# Minibinder designs against a tetrapyrrole methylase domain

The target is a tetrapyrrole methylase domain-containing protein from Euryarchaeota.

Target sequence: MIIVGVGAGTGMLTEEGIAKIRAAKLIYGSDRAIELAKPYAAVDAELIEITDYKALRTLPDDAVVLSTGDPLMAGLGYLPGEVIPGISSMQVAFARLKASWTNVAVVNAHGKDHASAISRAVADAAAGHSVFVIADPDFSVAELAKALTAVSADMRIAVCEDLGYSYERVAEGTVVQPPDVRSRLFCVVVGY

Starting binder sequence: NDESEEDERIMRALLRLIRRARRSGGDPEIIATLISAFLSAAARIGGNSDRAAELVRELLRALA

Backbone model:
């Protein structure tokens, strides 16, 4: 199979990704990934919503599996086959904040023990990194901000919601006055 | 190696923050988060680092 990053939101596929989608007869993805790729799919392509992630390993070599954002940023890049990059939510977040990400530490808090993710974010911030947090809907920005006050009360924190869509929201604050979260699809940037 | 050196830098930074937080009467839950992050960095380095072992001893002295 070929794993294609479709980007964080609308218009964030690469030309390489578009070429793979155009050539494919069989395309698997989440509902959101399919909506991002659909404009480029061949008229006769089969677009199938993934209902069993374990079954993906048995797909033929020319099947395309769509991954939102970039496949190696907590996506489907673990699957066997060629990986085609997409524009990650991290790239979009840092572009919106106009902040360099060459000194970023990435923390995956999606589906993980949030206390462990917060401890890692604190450690990386204490070492002088900006931190990009891959969140799930239950991740507490308030708990993260409270812990980060030990590093610096002036530390900036941003909540980046629905990046790449017309309704995206980037809300900036500090760890003593963190932004609220209004969407289930968000990431967090600290110490930028 | 570069990863072990990074984790040692993290441990030193966290130890400074732990000392400061204890002196200023900081929130015990925040101090616990800092200690947890410190010990996680120590665990990544492993038991064969004299530098990491010394930093752990410094933490224990700071908590006494």

All structures and binding effects described here are computed rather than measured.

## Design 1: E6L, I30V, L34E

Modelling places E6L, I30V and L34E together below the starting binder, which remains the reference. In that reference, binder E6 hydrogen-bonds to target H129, I30 lies against target K146 and A150, and L34 also covers A150. The variant has no reliable pose. Putting a carboxylate against an alanine methyl group is a plausible cost, though the replacements cannot be separated.

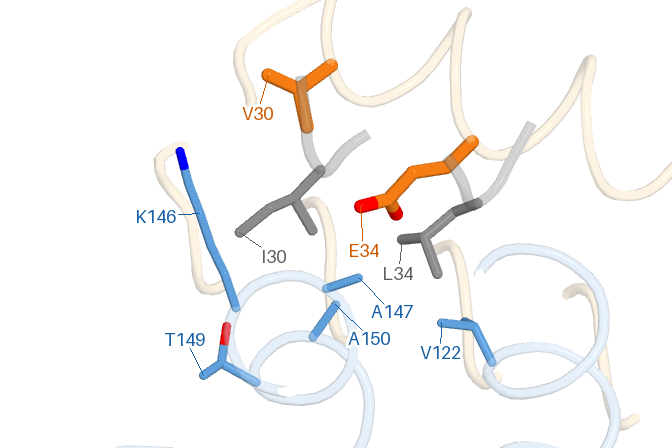
I30V and L34E laid onto the earlier pose near target K146, A147 and A150, with old side chains gray, new ones orange and target residues blue. Each close-up shows one of several predicted models, with close polar atoms joined by dashes; the discussion ignores those that don't recur across predictions.

## Design 2: E6D, A37L, A64S

The predicted effect of E6D, A37L and A64S on binding is strongly positive, and this becomes the reference. The binder shifts: position 6 leaves target H129 for a salt bridge with R120, and position 37 moves from target S119 and A123 to A115, I118 and S119. Binder R9 gains a salt bridge to target D124, though it also approaches the like-charged R120, while binder A13 and L14 lose target A126.

A larger hydrophobic anchor and new charge pairs probably outweigh the losses, but no replacement is isolated. Position 64 makes no lasting contact before or after.

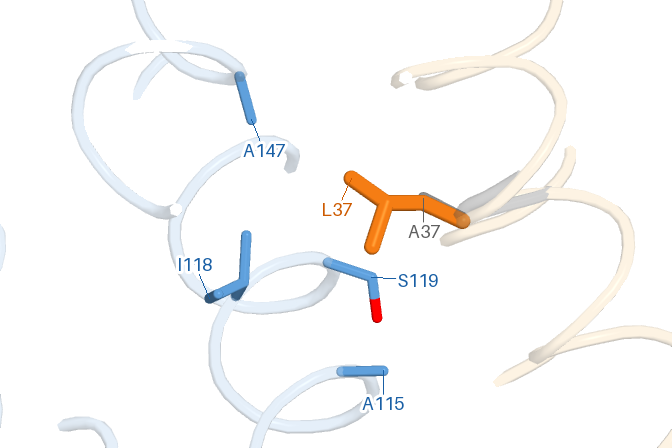
A37L beside target A115, I118 and S119, with the old binder laid onto the new pose.

## Design 3: I10M, L14M, L37E

Next come I10M, L14M and L37E, predicted to reduce binding sharply, so the reference stays. There, binder I10 rests against target S119 and R120, L14 grazes S119 and V122, and L37 covers A115 and I118. The variant cannot be placed with confidence. The methionines keep their positions nonpolar, so I suspect the glutamate, which would be costly to strip of water against that hydrophobic patch.

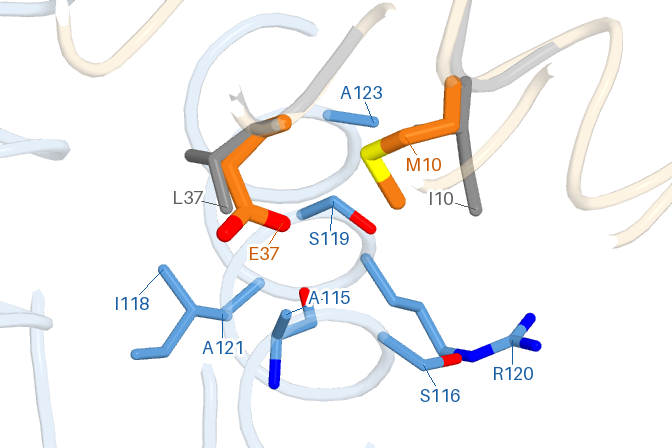
L37E and I10M laid onto the earlier pose near target A115, I118, S119 and R120.

## Design 4: R9F, L34A

With R9F and L34A, the modelled complex is much weaker, and neither is kept. Phenylalanine cannot reproduce binder R9's salt bridge to target D124, and alanine offers far less than L34 to cover target A150. Either loss could explain why no convincing pose emerges.

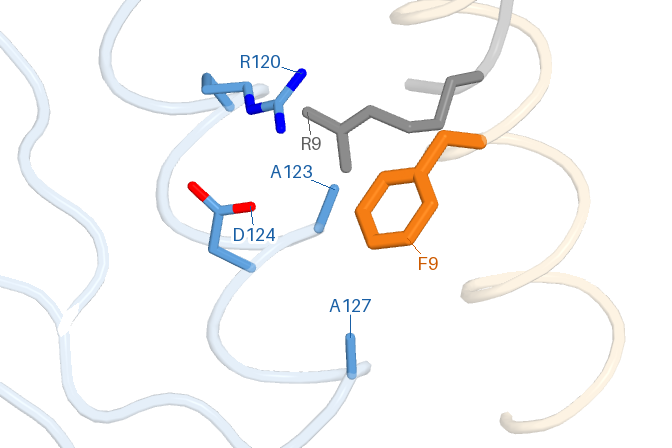
R9F near target R120, A123 and D124.

## Design 5: D6Q, I10Q, R44W

For D6Q, I10Q and R44W, the prediction is a large loss of affinity, leaving the reference unchanged. The variant's pose is uncertain, but we can see what it gives up. Binder position 6 loses the charge that pairs with target R120, and position 10 turns polar. Bulky tryptophan displaces binder R44, which lay against target S116 and hydrogen-bonded to S119.

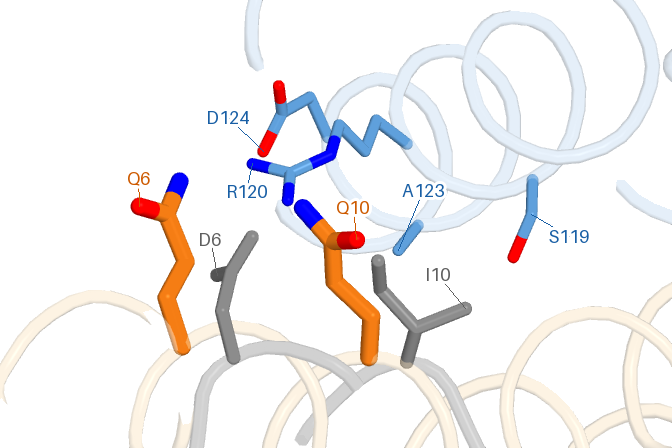
I10Q and D6Q near target S119, R120, A123 and D124.

## Design 6: L37E, R44F

Put simply, L37E with R44F is expected to make the binder hold far less tightly, and both are dropped. Again there is no dependable pose. Glutamate at binder position 37 has now appeared in two steep declines, consistent with target A115 and I118 wanting a nonpolar partner. Phenylalanine also forfeits R44's hydrogen bond to target S119 and may share responsibility.

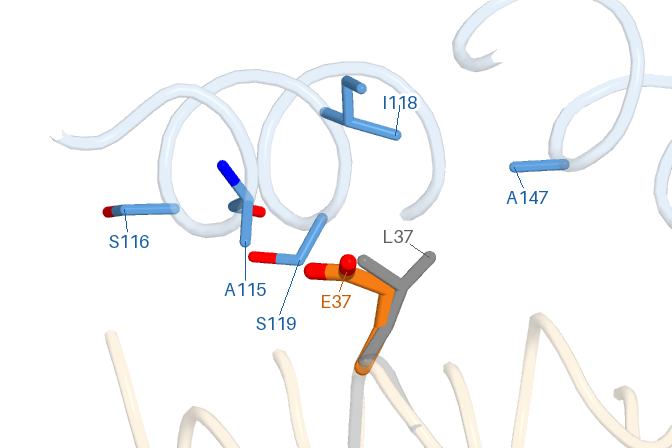
L37E laid onto the earlier pose near target A115, I118 and S119.

## Design 7: L14V, I30V

The calculation puts L14V with I30V below the reference, which stands. Binder V30 still meets target A150, but V14 loses the leucine's light contact with target S119 and V122. Binder L17 picks up A150, while L37 and R44 both lose target S119. Shortening two side chains may let the helices settle less favorably.

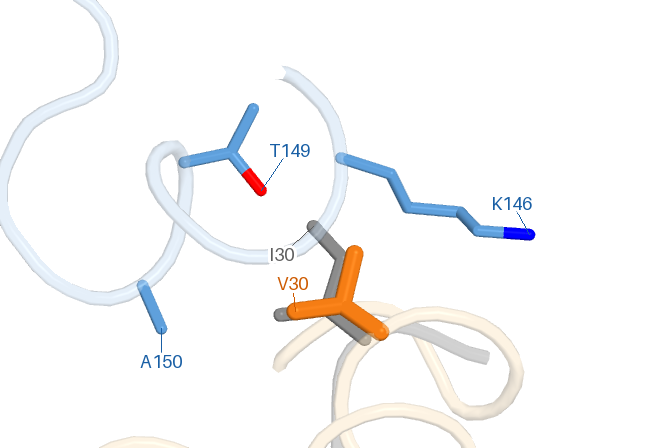
I30V near target K146, T149 and A150.

## Design 8: E8L, I30V

E8L with I30V has a positive predicted effect on binding, and both enter the reference. Position 8 has no persistent target contact as either residue. Binder V30 now only brushes target K146, T149 and A150, and binder T33 loses target A147. These contacts do not explain the gain. Since I30V also appears in design 7, its partner replacement seems to matter, perhaps through effects within the binder.

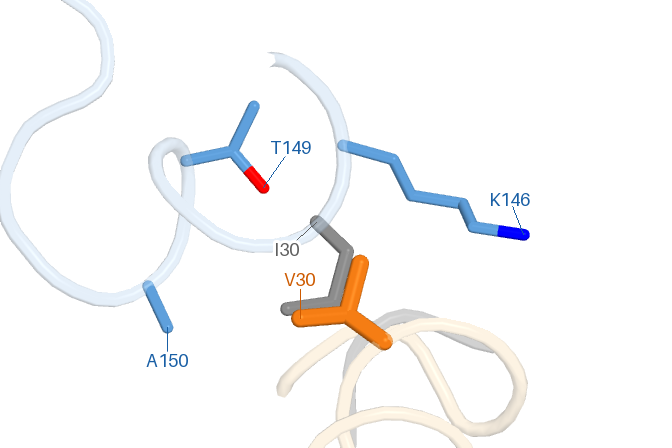
I30V beside target K146, T149 and A150.

## Design 9: R9H, E29Q

Turning to R9H and E29Q, the predicted call is greatly reduced binding, so neither carries forward. Binder R9 had paired with target D124, and E29 with target K146. Neither H9 nor Q29 holds a contact, and binder I10 loses target A123. Removing the like charge near target R120 apparently does not compensate for losing both salt bridges.

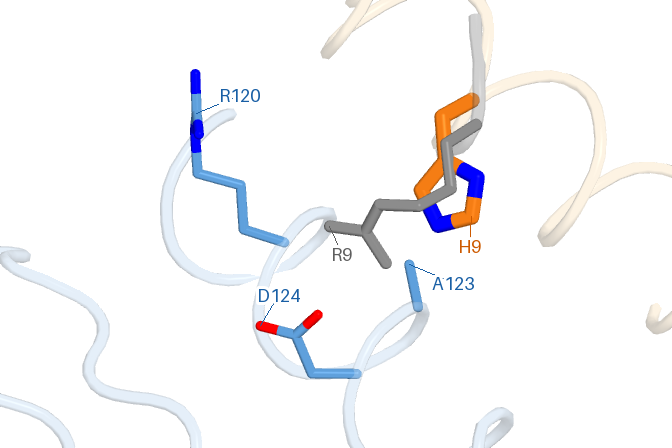
R9H near target R120, A123 and D124.

## Design 10: A13V, T33L, R44K

When A13V, T33L and R44K are introduced, the computed complex is tighter, giving a new reference. Binder V13 keeps target A123 with a larger side chain, and L33 reaches target A147 as well as K146, which threonine already touched. Binder K44 loses the arginine's contacts with target S116 and S119 and sits near the like-charged R120, while L37 also loses S119. Fuller nonpolar coverage of the alanines is the likeliest benefit, though it is not tested separately.

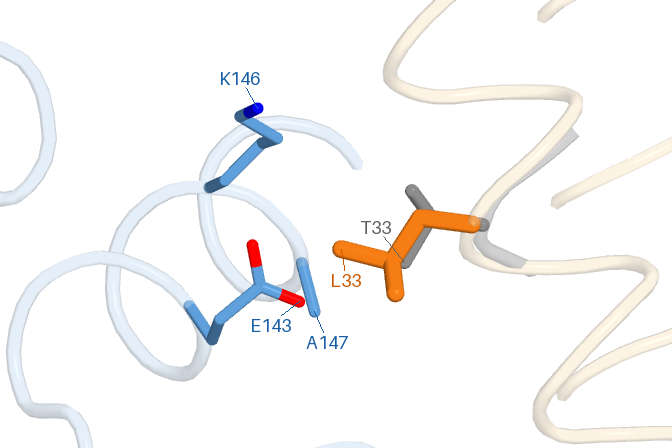
T33L beside target E143, K146 and A147.

## Design 11: D2A, D7N, S49N

For D2A, D7N and S49N, the predicted outcome is essentially unchanged affinity, and the reference is retained. None of these binder positions engages the target steadily, before or after. A salt bridge appears between binder K44 and target D113, with no evident net benefit.

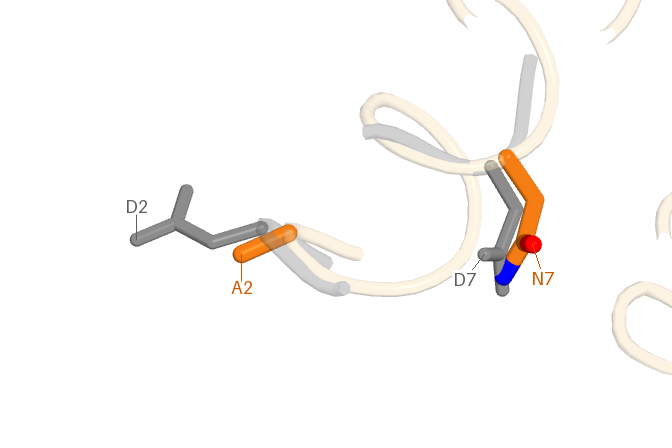
D2A and D7N, with no target residue close enough to draw.

## Design 12: A43K, A52V

In short, A43K and A52V are expected to leave the binder holding about as before, and they are not adopted. Position 43 in the binder's second helix and position 52 in its third make no sustained target contact, so the added charge and bulk presumably have little to act on.

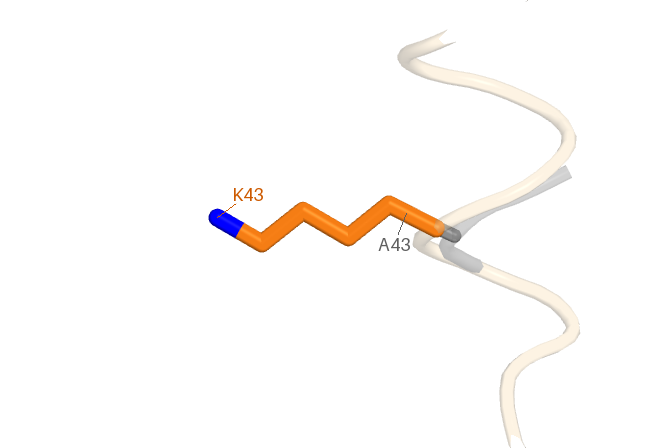
A43K, with no target residue near enough to be shown.

## Design 13: L14E, R16Y, E29F

Modelling ranks L14E, R16Y and E29F together below the reference, which is kept. Binder E14 gains a hydrogen bond to target S119, but Y16 loses the arginine's slight contact with target A126, and F29 loses the salt bridge to target K146. The new bond seems insufficient compensation. As in design 9, a decline accompanies removal of the charge at binder position 29.

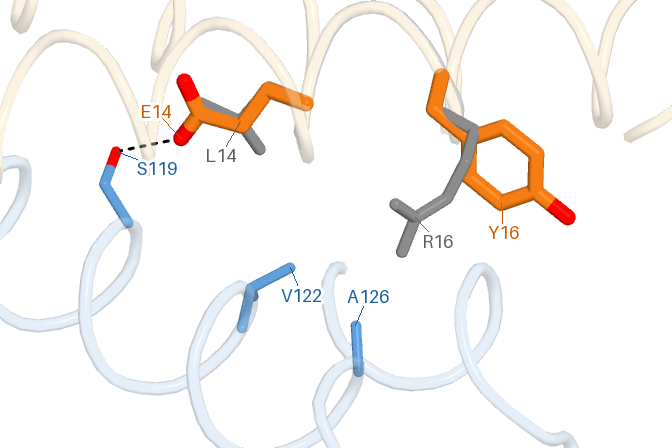
L14E and R16Y near target S119, V122 and A126.

## Design 14: I10T, L37N, R51N

The computed effect of I10T, L37N and R51N is strongly negative, and the reference stays. In it, binder I10 spans target S119, R120 and A123, L37 covers A115 and I118, and R51 has no regular target partner. The variant has no trustworthy pose, probably because two hydrophobic anchors become polar at once.

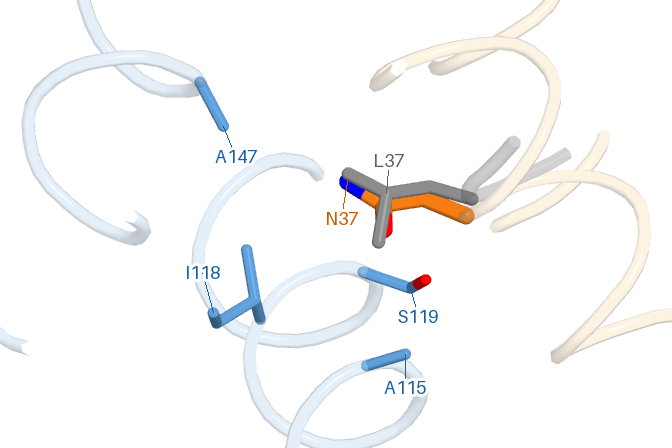
L37N near target A115, I118 and S119.

## Design 15: R9Q, L17M, V30E

With R9Q, L17M and V30E, the prediction is much reduced binding, and none is kept. Binder position 9 loses its charge pairing with target D124, and methionine replaces the leucine against target A150 and V151. Glutamate puts a charge where V30 skimmed target K146, T149 and A150. Without a credible pose, I cannot apportion the loss.

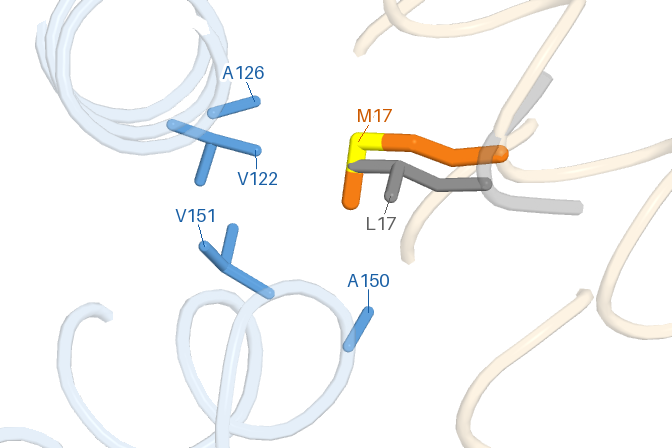
L17M near target V122, A126, A150 and V151.

## What this target wants from a binder

The best overall is design 10, which carries E6D, E8L, A13V, I30V, T33L, A37L, R44K and A64S. It is predicted to bind far better than the start, with a confidently modelled interface.

Final binder sequence: NDESEDDLRIMRVLLRLIRRARRSGGDPEVIALLISLFLSAAAKIGGNSDRAAELVRELLRALS

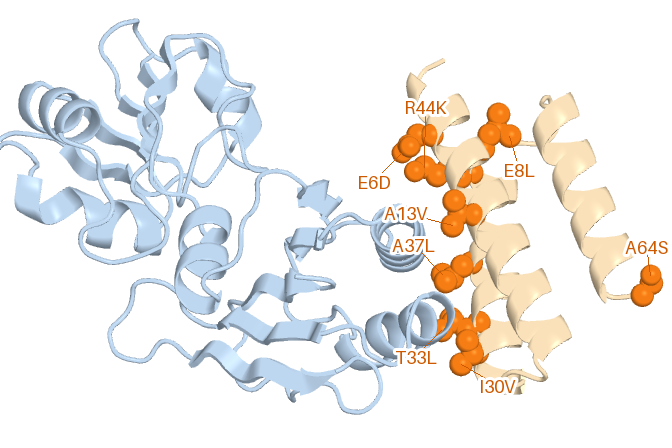
The whole final complex, with the target pale blue, the binder pale orange and side chains that differ from the start as orange spheres.

The predictions favor aliphatic side chains from the binder's first two helices against an alanine-rich helical surface. Binder L37 covers target A115 and I118, I10 and V13 share A123, L33 meets K146 and A147, and L17 and L34 converge on A150.

Around these, they favor complementary charges: binder D6 with target R120, R9 with D124, and E29 with K146. Binder R20 also hydrogen-bonds to the backbone of target A150 and V151, though it is never varied.

Replacements always come in groups, so individual preferences remain inferences. With that caveat, the predictions argue against polar or acidic residues at binder positions 10 and 37, glutamate or alanine at 34, aromatics at 44, and neutralizing any of those three salt bridges.